The target is bacteriohemerythrin, a bacterial protein.

Target sequence: MGMMWQESLAVGVPEIDNQHKELLSRFNKLLNACRQGKEKRELVRLLAFLDEYAVRHFQAEEIILMRCNYPEYAEHKKEHDRFADKLKALKVEITLDGVATRHVIETNKLVFAWWKDHVAKVDQKMGKYLKSHAVVPSHVDLFSRELREPGEREHGLAEGQPGRATV

Starting binder: SKEERLRELAEMKEEAKKKAKEAKKAGDDDALITVLFKIWMLLGPGESSKEVLKLVDDDADDEEIDKTIDKAFAELEKKVQ

Modelled complex:
């Protein structure tokens, strides 16, 4: 039985919520693959996803938290760093020992703990803070052309092209 | 030295191709996945690592696997230079 998305998990930031849905979807694929005896193939796919997820997701959250002066930014970032370290250690272990069933078990534990302890708790605390401070509607712009030139330089004439935004 | 690193990559490439071929012939999915995972770890993020991951899902033949491994190591060799 997989984990199901519940709207109570939404932090109210579409990009972050979509990334959480992606994580859940990929984790459920691993759980389903375990029932089919294909878990080692799906493990590698999940680990590759987690690498991309850690870059995209942590960057998105940390930018939002910095811009809104989130009081617990440093603690939130430390949890991101710990997850990245655990992921790296697991990948090294697989490189040394070869893909094995224990790595599937360890990955399941890592992702489940991350979901339970970070997504469902720490990110929810972030979401409540953002709602109380009316920050939610503008986070999508964080990944516009201005991400190439962070800071106050907004003389970057909007290069947002409607056709490119649909992709 | 650069020459030593390039020699190591060439040896790793041939060993990876040999192990992948043996694993596929034996029907040993775990061995094949392990070879592909090691290459993926060496490459880091990028287009070549995505191609290696496709082999994890696909029922690729030996020619496709060899070609993908060759591409991966060509990219690693460029980084040495």
């Amino acid at each position: 039985m997989g984990m199901m998305w519940q709207e109570s998990l939404a932090v109210g930031v579409p990009e972050i919520d979509n990334q959480h849905k992606e994580l859940l979807s990929r984790f459920n694929k691993l759980l389903n693959a375990c029932r089919q005896g294909k878990e080692k193939r799906e493990l590698v796919r999940l680990l590759a996803f987690l690498d991309e997820y850690a870059v995209r997701h942590f960057q998105a959250e940390e930018i939002i938290l910095m811009r809104c002066n989130y009081p617990e930014y440093a603690e939130h970032k430390k949890e991101h760093d710990r997850f990245a370290d655990k992921l790296k250690a697991l990948k090294v272990e697989i490189t040394l020992d070869g893909v094995a069933t224990r790595h599937v078990i360890e990955t399941n534990k890592l992702v489940f703990a991350w979901w339970k302890d970070h997504v469902a708790k720490v990110d929810q605390k972030m979401g409540k803070y953002l709602k109380s401070h009316a920050v939610v509607p503008s986070h999508v712009d964080l990944f516009s052309r201005e991400l190439r030139e962070p800071g106050e330089r907004e003389h970057g004439l909007a290069e947002g092209q409607p056709g490119r935004a649909t992709v | 030295s650069k020459e030593e690193r390039l020699r190591e990559l060439a040896e790793m490439k041939e060993e990876a191709k040999k192990k992948a071929k043996e694993a596929k012939k034996a029907g040993d999915d775990d061995a094949l996945i392990t070879v592909l995972f090691k290459i993926w770890m060496l490459l880091g993020p990028g287009e070549s690592s995505k191609e290696v991951l496709k082999l994890v899902d696909d029922d690729a033949d030996d020619e496709e696997i060899d070609k993908t491994i060759d591409k991966a190591f060509a990219e690693l060799e460029k980084k040495v230079q």

Nothing here was measured experimentally; all structures and binding effects are computational predictions.

## D29W, K38S and V56Q

Is the binder worse with D29W, K38S and V56Q than without them? Yes, it is predicted to bind far worse.

In the starting design, our first parent, D29 forms a salt bridge with the target's R41. The binder's V56 rests against that arginine and shares a backbone hydrogen bond with it, while its K38 leans on the target's T95. The mutant cannot be placed reliably on the target, so no one swap can be blamed.

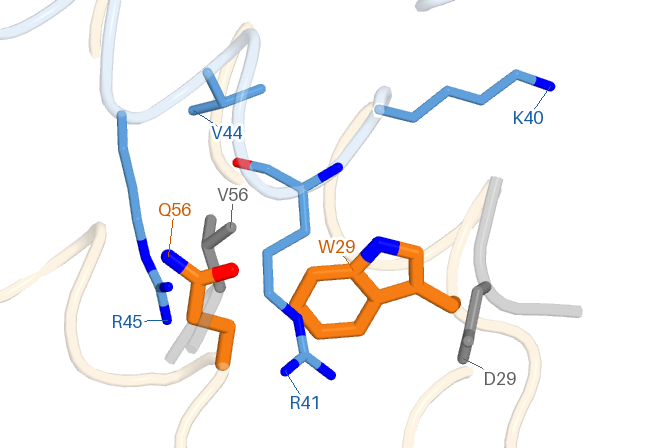
V56Q and D29W near the target's K40, R41, V44 and R45, with old side chains in gray, new ones in orange and target residues in blue. Here and below, any dashes link polar atoms that lie close in one sampled model; only those that persist from model to model count as bonds in the text.

## F37V

Should F37V be considered a downgrade from the parent? Yes, the prediction is a downgrade.

F37, on the binder's second helix, lies against the target's V44, L47, K91 and I94, a largely hydrophobic patch. With valine, the binding geometry becomes uncertain. Valine is greasy too, but probably too short to span the patch as the ring does.

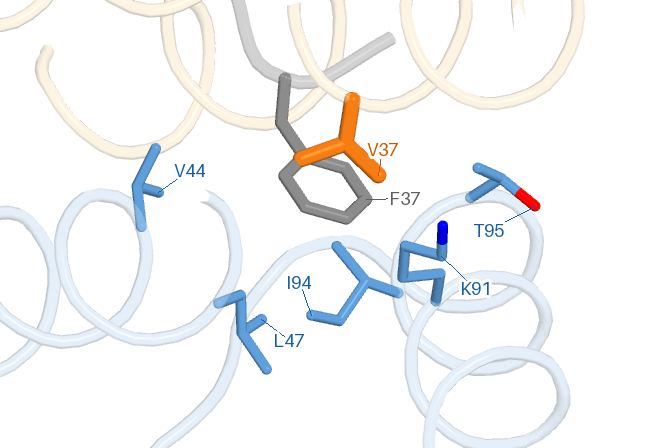
F37V with the target's V44, L47, K91, I94 and T95.

## D29A

Is the interaction likely to be reinforced by D29A? No, it is predicted to stay about as it is.

Alanine gives up the salt bridge and only grazes the target's R41. That charge pair seems dispensable, perhaps because water competes well for both partners. The parent keeps D29.

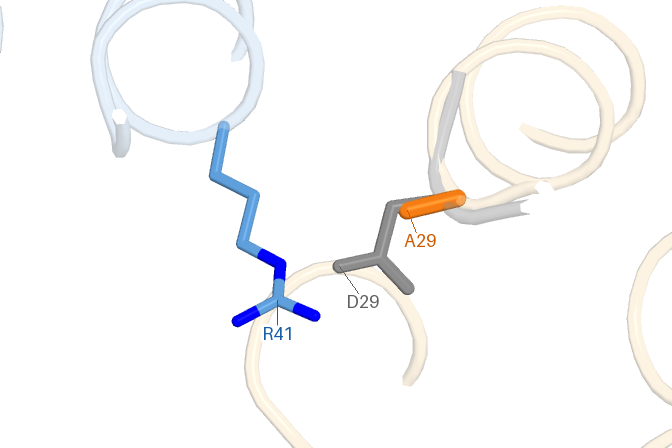
D29A beside the target's R41.

## K38R

Does K38R tend to improve or spoil binding? It is predicted to improve it.

The binder's lysine, on the second helix, simply rests on the target's T95. Arginine keeps that contact and adds a hydrogen bond to the T95 backbone. The charge is unchanged, so the gain plausibly comes from arginine's longer reach and extra hydrogen-bond donors. This mutant becomes the parent.

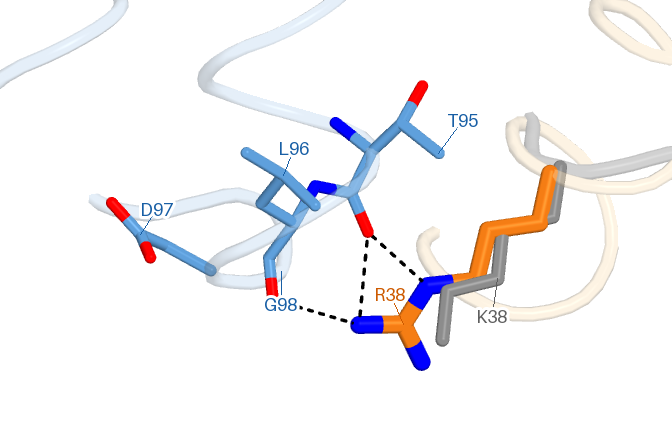
K38R with the target's T95, L96, D97 and G98.

## T34D

Would the T34D mutant outcompete the parent for the target? No, it is expected to lose by a wide margin.

The binder's T34 fits against G98 in a target loop and hydrogen-bonds to the backbone of V99. Aspartate keeps the bond but loses the fit against G98. The binder's I33 also loses touch with V99, although its W40 picks up the target's L47. A charged group is probably costly this close to the loop, where threonine offers both a hydroxyl and a methyl.

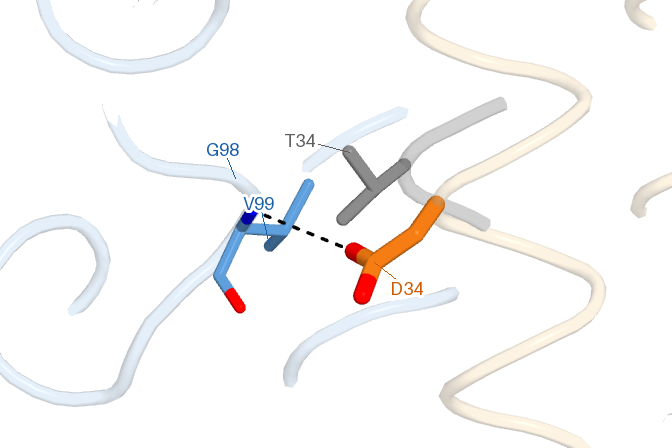
T34D beside the target's G98 and V99.

## D29E, R38E and D57S

Do D29E, R38E and D57S together leave a worse binder than the parent? Yes, a much worse one in the prediction.

The parent's D29 and D57 pair with the target's R41 and R45, and R38 bonds to the target's T95 backbone. The mutant has no dependable modelled placement. Glutamate cannot donate arginine's hydrogen bond and serine cannot form a salt bridge, so either could contribute, but their effects are not separated here.

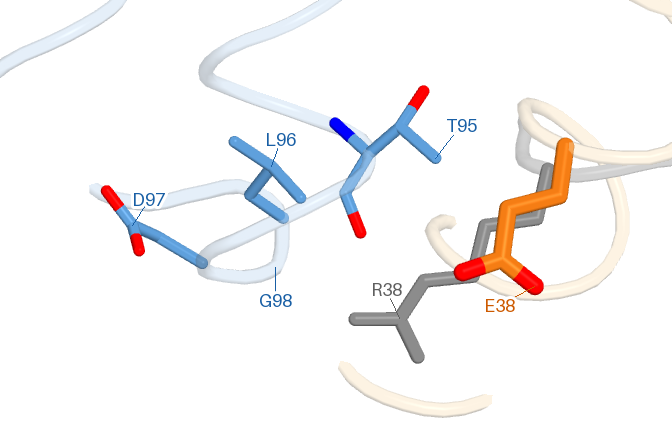
R38E with the target's T95, L96, D97 and G98.

## I33F

Does I33F count as a downgrade? Yes, it is predicted to be a steep one.

I33, on the binder's second helix, nestles among the target's K40, R41 and V99. With phenylalanine there, no convincing complex emerges. A rigid ring may be too bulky for the space.

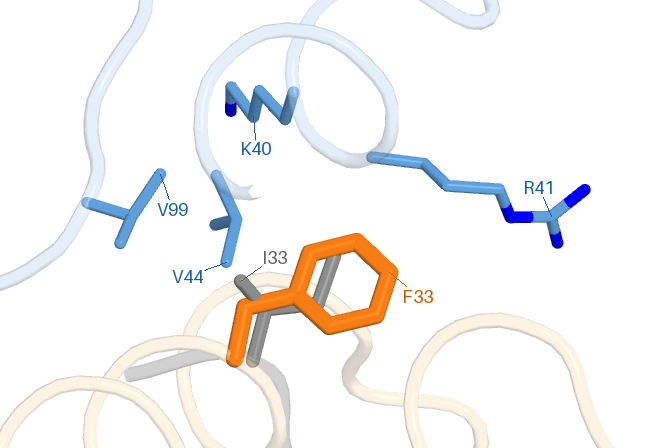
I33F with the target's K40, R41, V44 and V99.

## I33F, D57Q and D58Q

Are I33F, D57Q and D58Q likely to reinforce the interaction? No, they are predicted to undermine it badly.

The glutamines remove two negative charges from a binder loop, where D57 pairs with the target's R45 and D58 just brushes R41. The model again cannot settle on how the two proteins meet. I33F does that much alone, so we learn little about the aspartates.

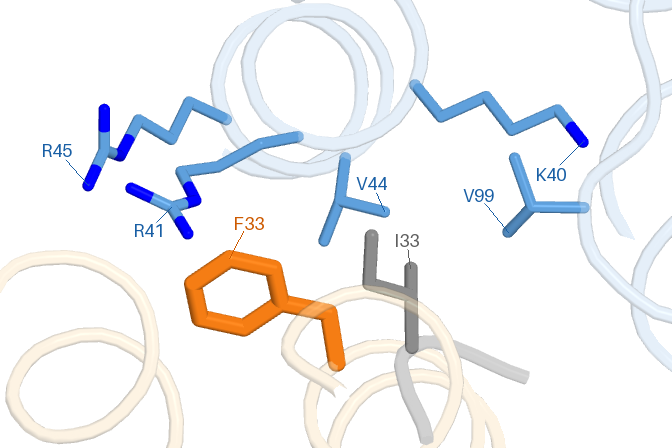
I33F with the target's K40, R41, V44, R45 and V99.

## I33S

Does I33S improve binding or spoil it? It spoils it severely, according to the prediction.

Serine is small and polar, and the mutant's position on the target is unresolved. Shrinking the side chain probably sacrifices isoleucine's packing against the target's K40, R41 and V99, with nothing in this parent to make up for it.

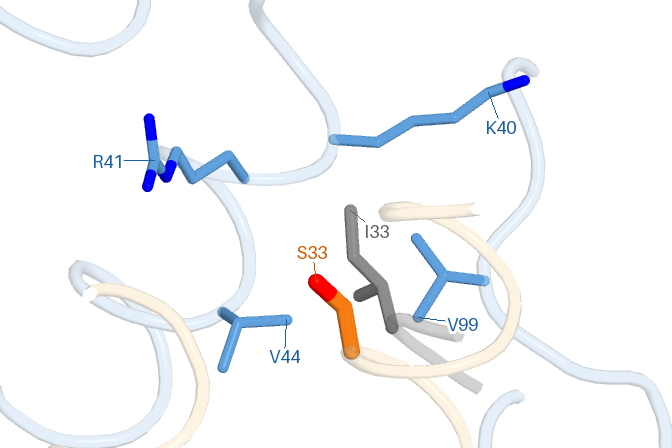
I33S with the target's K40, R41, V44 and V99.

## A20V, W40F and V56E

Would a mutant with A20V, W40F and V56E outcompete the parent? No, it is predicted to fall far behind.

Position 20, on the binder's first helix, makes no lasting target contact either way. W40 touches the target's A48, D51 and K91, whereas phenylalanine keeps only A48. The new E56 forms salt bridges with the target's R41 and R45 but loses the backbone hydrogen bond to R41.

Elsewhere, the binder's D29 loses R41, L53 shifts from A48 to V44, I33 reaches V44, and K50 pairs with the target's E52. The culprit is unclear, but extra salt bridges evidently do not guarantee a better prediction.

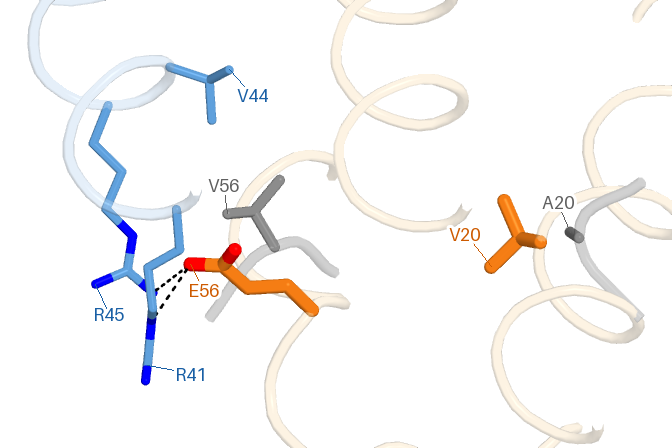
V56E and A20V, with the target's R41, V44 and R45.

## W40Y

Is the binder any worse after W40Y? No, it is predicted to bind better.

Like tryptophan, tyrosine on the second helix lies against the target's A48. It gives up K91 and turns the packing against D51 into a hydrogen bond. A ring tipped with a hydroxyl plausibly suits a spot where a small hydrophobic residue neighbors an acid.

The surroundings adjust too: the binder's I33 gains the target's V44, P45 meets D51 and K50 pairs with E52, while L53 leaves A48. This mutant is the new parent.

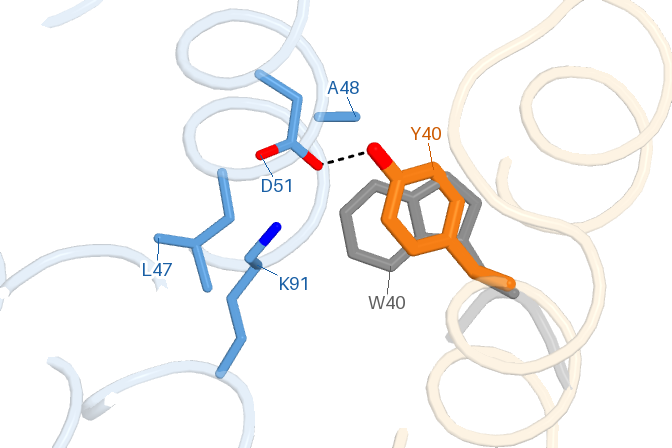
W40Y with the target's L47, A48, D51 and K91.

## F37Y, R38L and M41E

Is the combination of F37Y, R38L and M41E a step down from the parent? Yes, a large predicted step down.

Tyrosine at 37 keeps the target's V44, L47 and I94 but loses K91. Leucine at 38 still touches T95, without the backbone hydrogen bond. The binder's M41 lies against K91, and glutamate there makes a salt bridge instead, but also comes close to the target's D51, a like charge. Any of these costs could matter.

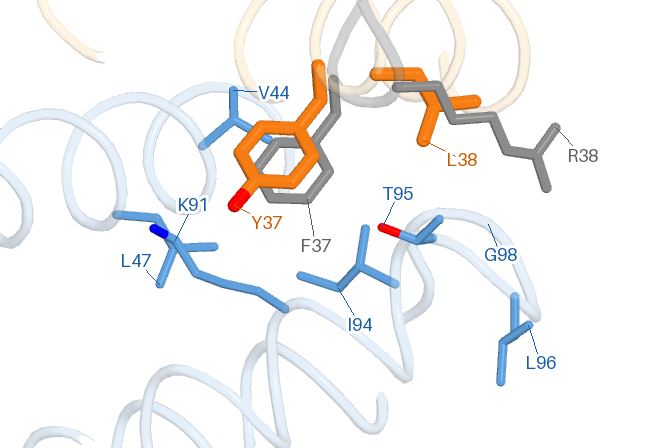
F37Y and R38L with the target's V44, L47, K91, I94, T95, L96 and G98.

## K24L

Is K24L likely to strengthen the interaction? No, predicted binding is essentially unchanged.

Position 24 sits on the binder's first helix, and neither lysine nor leucine keeps up any contact with the target, which probably explains the indifference. The swap is not carried forward.

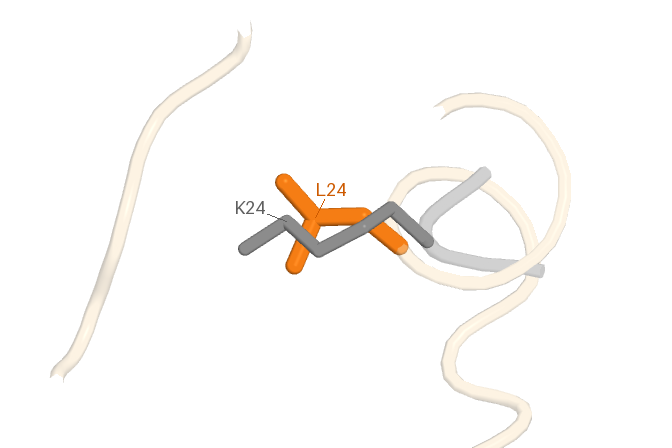
K24L, with no target residue close enough to be drawn.

## I33K

Does I33K tend to help or harm binding? It is predicted to harm it greatly.

The parent's I33 now touches the target's K40, R41, V44 and V99. With lysine, no trustworthy arrangement is found. A positive charge is probably unwelcome between two basic residues and beside two valines.

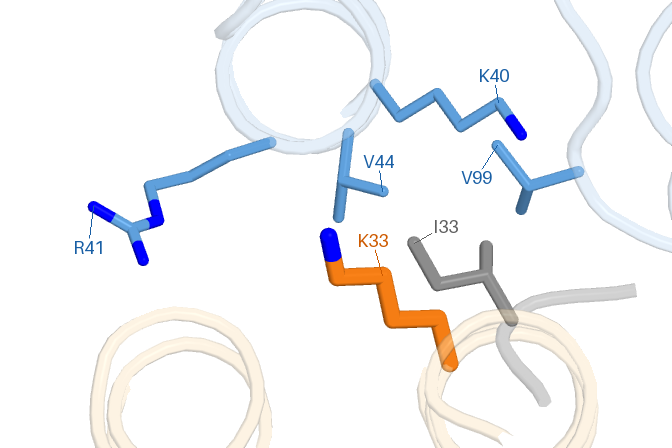
I33K with the target's K40, R41, V44 and V99.

## Y40K, K54G and V56L

Would Y40K, K54G and V56L let the binder outcompete its parent? No, it is expected to lose.

The binder's new K40 still touches the target's A48 and trades the hydrogen bond to D51 for a salt bridge. Leucine at 56 keeps valine's contacts with the target's R41, and position 54 stays clear of the target. The contacts offer no obvious explanation. Losing the aromatic ring may hurt, or glycine may loosen the binder's third helix.

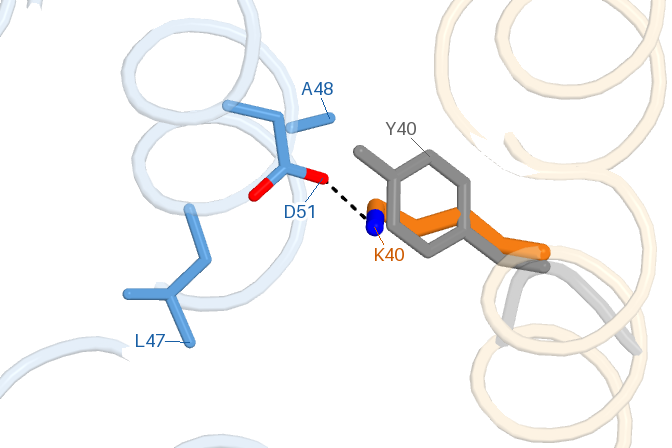
Y40K with the target's L47, A48 and D51.

## A31V, I33S and V56L

Is the binder worse than the parent after A31V, I33S and V56L? No, it is predicted to bind better.

Position 31 has no sustained target contact before or after. Serine at 33 still touches the target's K40 and V99, and gives up packing against R41 and V44 while hydrogen-bonding to the R41 backbone. Leucine at 56 keeps its hold on R41 and extends to V44 and R45. The binder's R38 also gains a hydrogen bond to the target's L96 backbone.

I33S fares very badly alone in an earlier parent, so context seems to matter. Perhaps leucine covers the V44 surface that serine vacates, though A31V or the inherited Y40 could also contribute. All three swaps are kept.

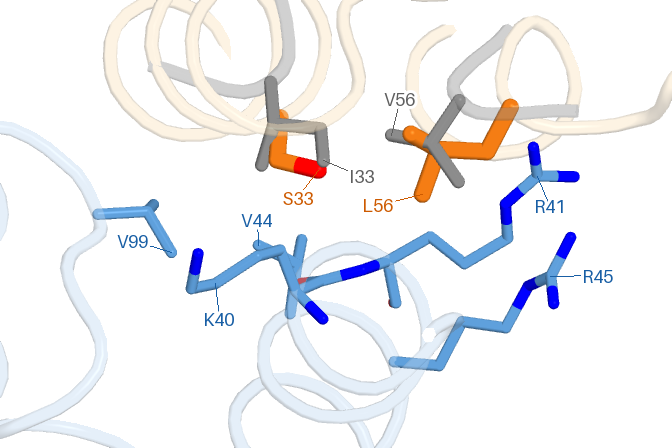
I33S and V56L with the target's K40, R41, V44, R45 and V99.

## What the target wants

That last mutant is the best design overall. It carries A31V, I33S, K38R, W40Y and V56L, has a confidently modelled interface, and is predicted to bind far better than the starting design.

Final binder: SKEERLRELAEMKEEAKKKAKEAKKAGDDDVLSTVLFRIYMLLGPGESSKEVLKLLDDDADDEEIDKTIDKAFAELEKKVQ

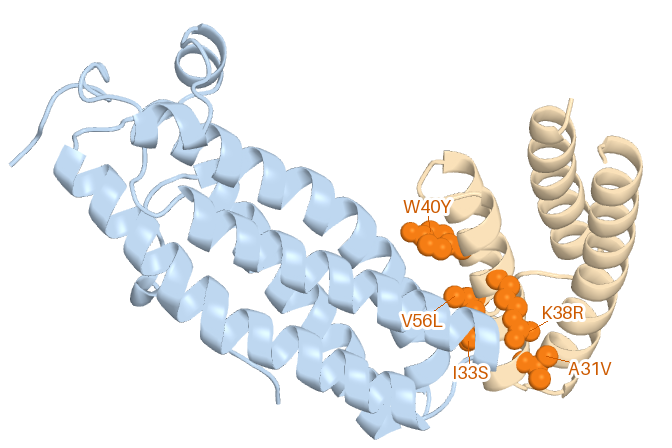
The final complex, with the target in pale blue, the binder in pale orange and side chains that differ from the start as orange spheres.

The predictions favor an interface carried by the binder's second helix. They prefer phenylalanine at 37 on the target's hydrophobic patch, threonine at 34 against its G98 and V99 loop, arginine at 38 reaching the T95 and L96 backbone, and tyrosine at 40 bonding to D51. Binder position 33 does well as isoleucine, or as serine in the company of V31, Y40 and L56, with that leucine covering the target's R41, V44 and R45.

Around this core, the binder's D30, D29, D58 and D57 pair with the target's K40, R41 and R45, and its K50 pairs with E52. Of these, only D29 is tested alone, and it appears expendable.

The predictions argue against a ring or a positive charge at binder position 33, an acid at 34, and a small side chain at 37. Mutants that gain salt bridges while giving up packing or hydrogen bonds also fare poorly, although each carries several swaps. Close fit and well-placed hydrogen bonds appear to count for more here than added charge pairs.